A nanobody against a DUF1036 domain-containing protein

The surface that this nanobody covers on its target, a DUF1036 domain-containing protein, is made largely of loops. They present aromatic rings, prolines and aliphatic side chains, and a strand adds an acidic group to this mostly nonpolar patch. All the complexes described here are computed models, and the binding outcomes drawn from them are predictions, not measurements.

Target sequence: MGLHFRNRTNVGLQIVYAYSAPNCEGSNKWSKKGWYKVAPGNTVQVWSGWANGRKFFYYAEDTSGLGRTWSGEFVTPIPSRAFEWCWDTGSTDSRNLGLKKLQVPNQFPPILDYTINLQ

Starting nanobody sequence: QVQLVESGGGMVQPGGSLRLSCAASGFTSGFYRMSWVRRAPGKGPEWVSTIIQSTGTISYAESVEGRFTISRDNAKNTLYLQMNSLKPEDTALYYCAKVVPLGTAVYLVYWGQGTQVTVSS

A model of the two together, with the target as the first chain:
């Protein structure tokens, strides 16, 4: 159950995602987590909870950081190491990366497993 | 033909108990995951409980933890939900879902028709 990313490219990818976290500070109430590495053809689960109708954000790039990206307009600082931070948290060595908004459809029968294909 | 049939719903007073059943038929392989999902009038679906075949891991939504118990009778190929200390907010149509593997990364999801639970004084 949850949110999954499938790597449909021929290169390794790494992924950051964000989810609603009411206990995070301030008006944002979002948490961001990464990096999830996924080999070509593989799928990774990043979220194990109820996904139907939920909003997320994500960013993906090849593992070199020099090639293809999957990005959007919602900018937040992201470190080069593993992390789980509230949205506004950053460090002096963070990159400002644009995350893409993701809305899982709210439907019946509910979506138990939602997969984003990266290609 | 594969089929899931829920039963055991009905009307009960607050504080009462019910046991729901989900009888599975026509399946030729095991399952990856089975779940209970409910839908209250005018609301979207809400996850209730899950059991995972390989690990036996059981999980519950916070709203039902301590009151509901998921279980399975492998001989009867039947999933159960024991519901105790029922509240008016538990009123819903309860569905059984079964996730079966079709390959390494491919799964199919099957749903029953639902059974109605009504909790009112």

Residues are numbered sequentially along each chain, not by an antibody scheme. In the starting design, the binder's framework supplies most of the contact. Its Val37, Pro45 and Trp47 gather around the target's Trp50, and Trp47 also meets the target's Met1. The binder's Arg39, Pro45 and Tyr95 lie against the target's Phe108, with Pro45 reaching Pro110 as well, while the binder's Trp111 covers the target's Pro109, Pro110 and Leu112. From CDR1, the first of the binder's variable loops, Arg33 rests against the target's Met1 and forms a salt bridge with its Asp113.

Modelling of Arg33Glu against the target places it below the starting design. The replacement puts a negative charge where a positive one pairs with the target's Asp113, and the mutant has no reliable placement on the target. Loss of the salt bridge, perhaps with repulsion between the carboxylates, is the likely cause.

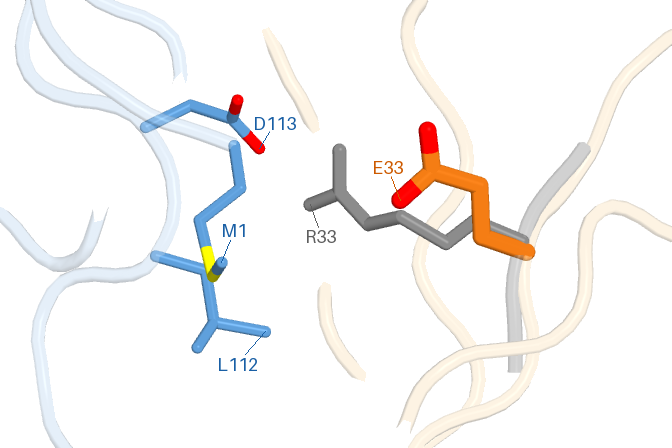
Arg33Glu laid onto the earlier design's pose, with the old side chain in gray, the new one in orange and the target's Met1, Leu112 and Asp113 in blue. Only one of the repeated predictions is pictured each time, with dashes for its possible hydrogen bonds; only those that persist from model to model count as bonds in the text.

Against the target, the Ala105Gly form is predicted to perform better than the starting design. This position lies in the binder's CDR3, and neither alanine nor glycine keeps up a contact with the target, so the contacts do not explain the gain. Glycine may let the loop take a backbone shape that is awkward for alanine. This mutant becomes the best design so far, and Gly105 is carried forward.

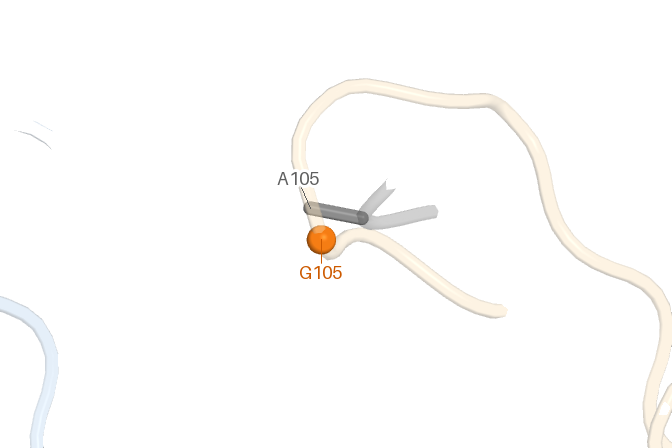
Ala105Gly, with no target residue near enough to be drawn.

In the Arg33Tyr mutant, the computed interaction with the target is greatly weakened relative to the best design so far. An aromatic ring could in principle lie against the target's Met1, but tyrosine has no positive charge to offer Asp113, and no dependable complex emerges.

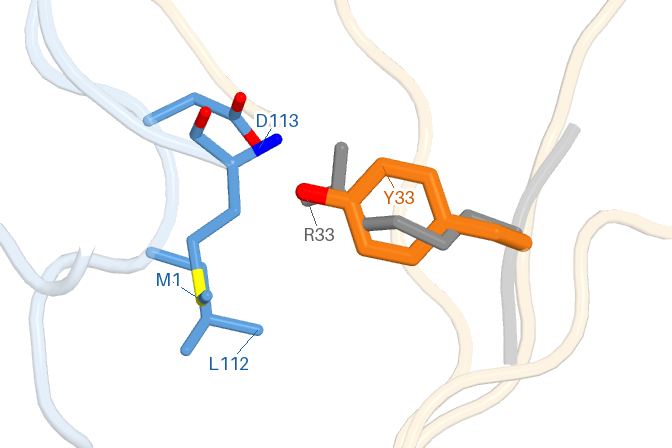
Arg33Tyr superimposed on the earlier pose, with the target's Met1, Leu112 and Asp113.

Introduced into this binder, Arg33Gly is a major setback for predicted binding. Glycine removes the whole side chain that meets the target's Met1 and Asp113, and the binder's position becomes uncertain. Nothing is added that could clash, which suggests that the arginine makes a real contribution of its own.

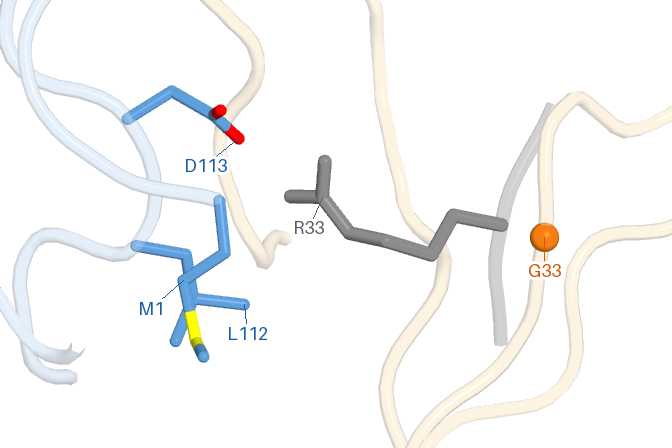
Arg33Gly laid onto the earlier pose, beside the target's Met1, Leu112 and Asp113.

The prediction for Arg33Lys puts it far below the best design so far. Lysine keeps the positive charge, yet the mutant has no well-defined binding mode. Charge alone is apparently insufficient: arginine reaches farther, and its flat guanidinium group can donate hydrogen bonds to both oxygens of a carboxylate such as the target's Asp113.

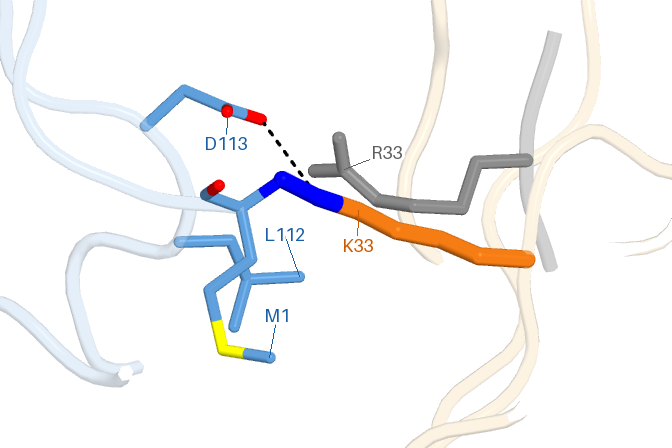
Arg33Lys, shown with the target's Met1, Leu112 and Asp113.

The Ala97Trp form is expected to perform much worse than the best design so far. The binder's Ala97, at the base of CDR3, only grazes the target's Leu112. With tryptophan there, the complex cannot be modelled with confidence, possibly because an indole ring does not fit the space that holds a methyl group.

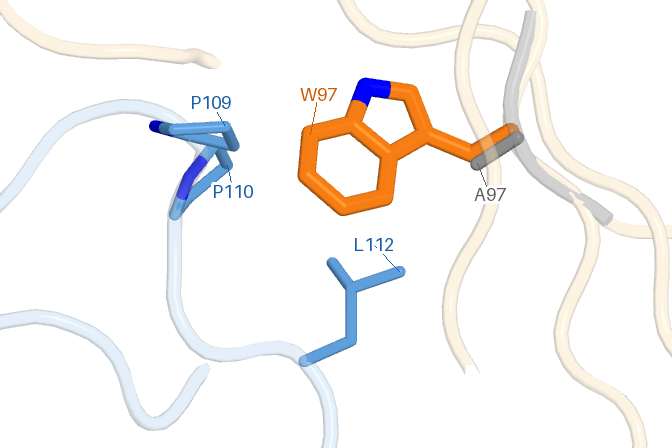
Ala97Trp superimposed on the earlier pose, with the target's Pro109, Pro110 and Leu112.

With Ala97Glu, the modelled interaction is also much weaker. Alanine's light touch on the target's Leu112 gives way to an unsettled arrangement. Glutamate is smaller than tryptophan but still adds bulk, and placing its charge beside a leucine probably carries a further cost in lost hydration.

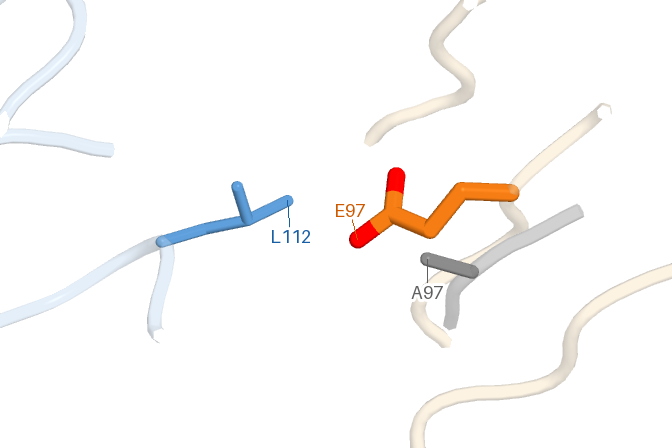
Ala97Glu, shown with the target's Leu112.

Arg33Ile is a predicted setback for binding. The binder sits differently on the target, and Ile33 lies against the target's Trp50 in place of arginine's contacts with Met1 and Asp113. The nonpolar side chain finds a nonpolar partner, but this arrangement does not appear to make up for the one that is lost.

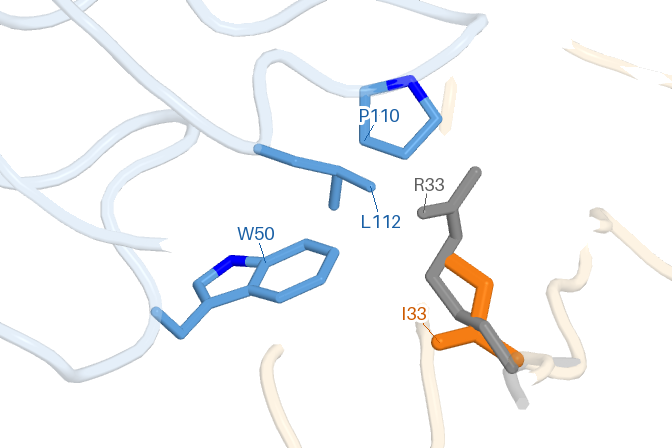
Arg33Ile, with the old binder laid onto the new pose and the target's Trp50, Pro110 and Leu112 drawn.

Modelling ranks Arg33Asn far below the best design so far. Asparagine can form hydrogen bonds, but it is neutral and probably too short to stand in for arginine at the target's Met1 and Asp113. No trustworthy orientation is found for this mutant.

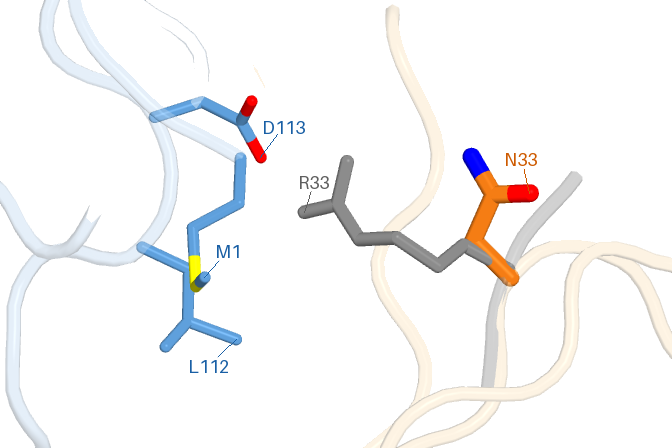
Arg33Asn laid onto the earlier pose, with the target's Met1, Leu112 and Asp113.

The Arg33Glu form, this time in the binder that carries Gly105, performs far worse in prediction than the best design so far. Again an acid replaces the partner of the target's Asp113, and again the complex is poorly defined. The charge reversal is disfavored with either residue at binder position 105.

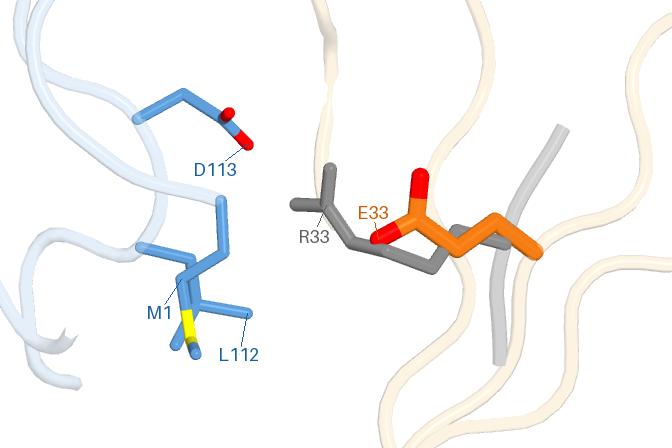
Arg33Glu superimposed on the earlier pose, next to the target's Met1, Leu112 and Asp113.

In the Thr104Tyr mutant, the predicted interaction is roughly preserved. Threonine at this CDR3 position just brushes the target's Arg6, and tyrosine does the same. The site seems to have room for a large ring while offering it little to grip. The best design so far retains Thr104.

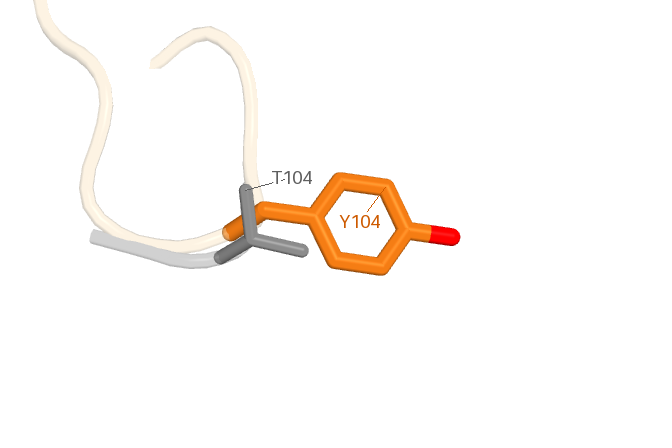
Thr104Tyr, with no target residue close enough to be drawn.

Introduced at the same position, Thr104Pro sets predicted binding back. The faint contact with the target's Arg6 is no longer maintained. Since tyrosine is tolerated, the cause may lie in the main chain, where proline restricts rotation and removes an amide hydrogen.

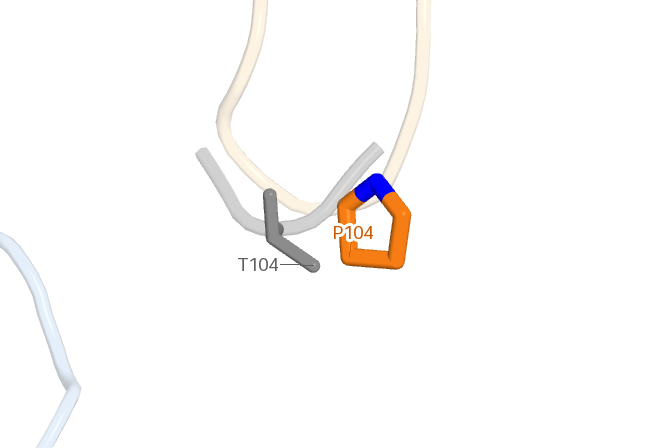
Thr104Pro, with no target residue within drawing range.

Computation places Ala97Ile far below the best design so far. Isoleucine would seem a natural partner for the target's Leu112, which alanine scarcely reaches, yet the mutant lacks a convincing fit. That a nonpolar replacement also fares badly points to size as the constraint.

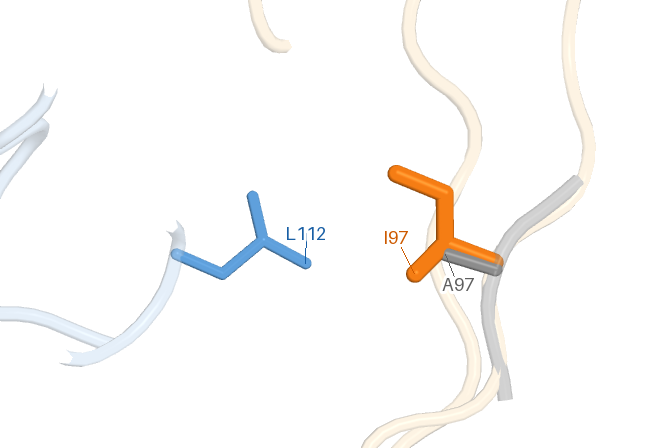
Ala97Ile laid onto the earlier pose, with the target's Leu112.

Against the target, the Ala97Arg form is predicted to do much worse than the best design so far. A long cationic side chain replaces the methyl group near the target's Leu112, and the binder's placement is left in doubt. Aromatic, acidic, aliphatic and basic replacements all lose heavily here, and what they share is that each is larger than alanine.

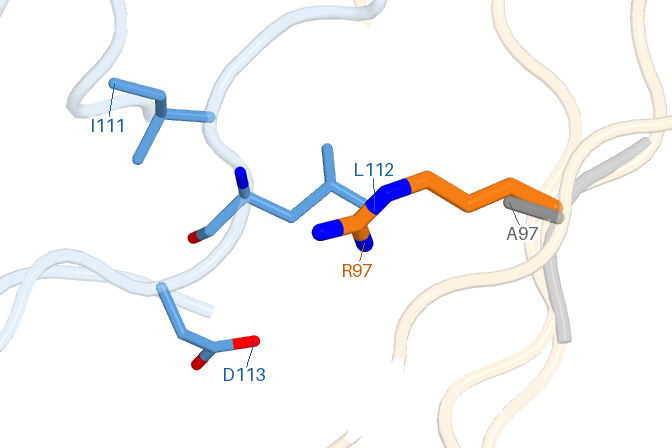
Ala97Arg superimposed on the earlier pose, with the target's Ile111, Leu112 and Asp113.

In the Val109Met mutant, the computed interaction is sharply weakened. The binder's Val109, late in CDR3, is another marginal neighbor of the target's Leu112. Methionine yields no reliable complex, and its longer, more flexible chain may crowd the interface or disturb the packing of the loop.

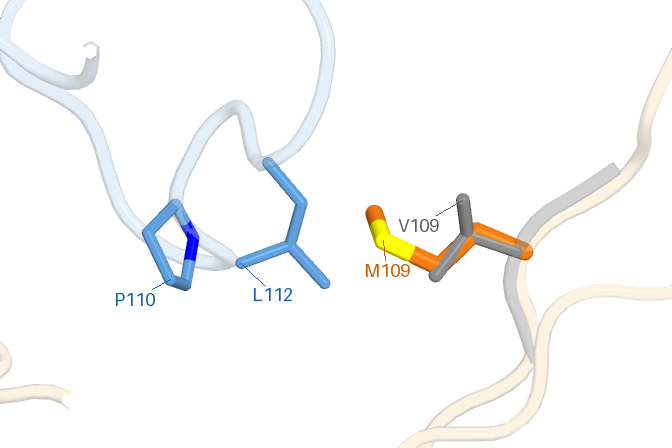
Val109Met laid onto the earlier pose, with the target's Pro110 and Leu112.

Placed in this binder, Arg33Ser is a large setback for expected binding. A short, neutral hydroxyl side chain is unlikely to reproduce either the packing against the target's Met1 or the ion pair with Asp113, and the model settles on no clear binding mode.

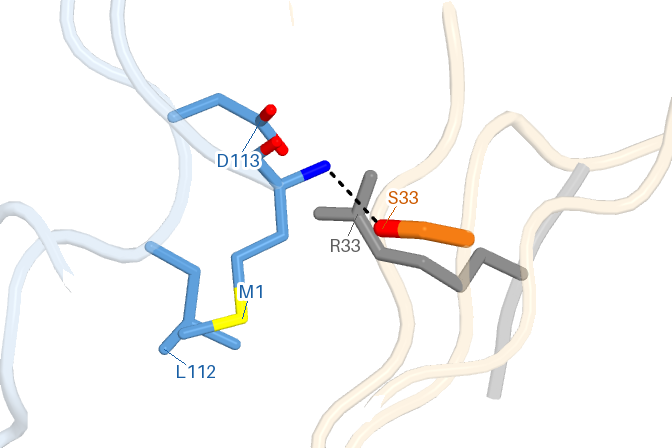
Arg33Ser, shown with the target's Met1, Leu112 and Asp113.

Modelling of Val109Ile puts it far below the best design so far. Isoleucine keeps valine's branching and adds only a methylene group, yet the binder's orientation becomes uncertain. Valine's slight contact with the target's Leu112 does not account for so large a loss, though a tight limit on space would fit both this mutant and the methionine one.

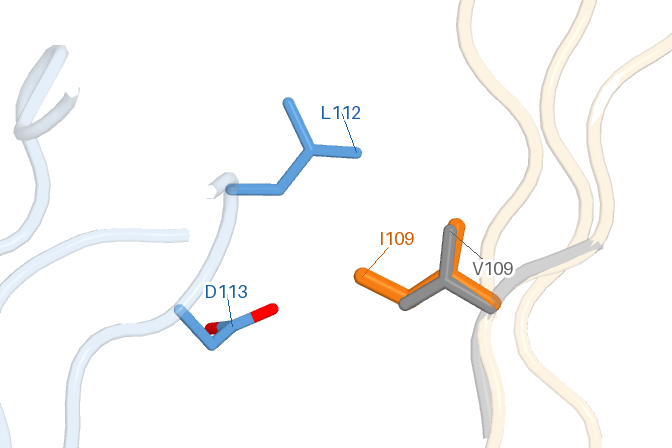
Val109Ile superimposed on the earlier pose, with the target's Leu112 and Asp113.

The Arg33Leu form is computed to perform worse than the best design so far. Leucine might imitate the nonpolar stem of arginine beside the target's Met1, but it cannot form the salt bridge with Asp113. The modelled complex is too uncertain to show what it touches.

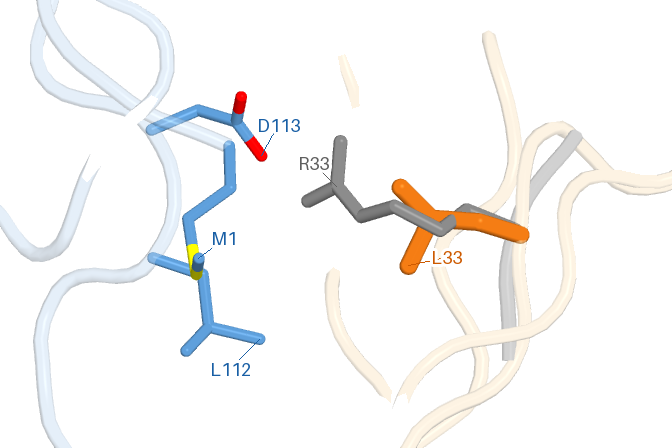
Arg33Leu laid onto the earlier pose, with the target's Met1, Leu112 and Asp113.

In the Tyr107Phe mutant, the predicted interaction with the target is greatly strengthened. Tyrosine at this CDR3 position has no lasting contact with the target, whereas phenylalanine lies against the target's His4 and Asp113. The backbone of the binder's Gly105 also gains a hydrogen bond to the target's Thr115. The two side chains differ only by a hydroxyl, which takes up room and is costly to bury without a partner, so its removal plausibly lets the ring and the loop settle onto the target's strands. Phe107 is kept.

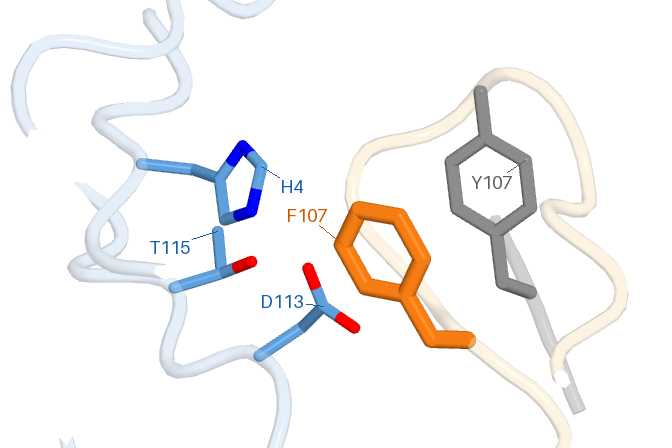
Tyr107Phe, shown with the target's His4, Asp113 and Thr115.

The best design overall is Ala105Gly + Tyr107Phe, which ranks far above the starting design in predicted binding. Its modelled interface, which is of moderate confidence, retains the original contacts of the framework and Arg33. CDR3 adds the packing of Phe107 and backbone hydrogen bonds from Thr104 to the target's Arg6 and from Gly105 to the target's Thr115.

Final nanobody sequence: QVQLVESGGGMVQPGGSLRLSCAASGFTSGFYRMSWVRRAPGKGPEWVSTIIQSTGTISYAESVEGRFTISRDNAKNTLYLQMNSLKPEDTALYYCAKVVPLGTGVFLVYWGQGTQVTVSS

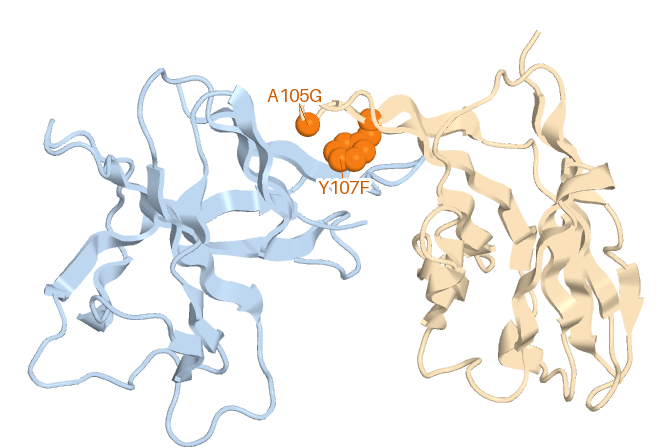
The whole final complex, with the target in pale blue, the binder in pale orange and the side chains that differ from the start as orange spheres.

For this target, the predictions favor a binder that covers the nonpolar loops with its framework and lays CDR3 against the strands. The binder's Val37, Arg39, Pro45, Trp47, Tyr95 and Trp111 carry the contact with the loops, although no mutant tests them. At binder position 33 the preference is specifically for arginine, paired with the target's Asp113. Every alternative tried is disfavored, even lysine.

Within CDR3, the predictions favor phenylalanine over tyrosine at 107, against the target's His4 and Asp113, and glycine over alanine at 105. Position 104, which bonds through its backbone in the final model, accepts threonine or tyrosine in the design tested, while proline is best avoided. Near the target's Leu112, the models favor the small nonpolar side chains of the binder's Ala97 and Val109. Their light contact is a poor guide to spare room, since every enlargement tried at either position is predicted to cost a great deal of binding.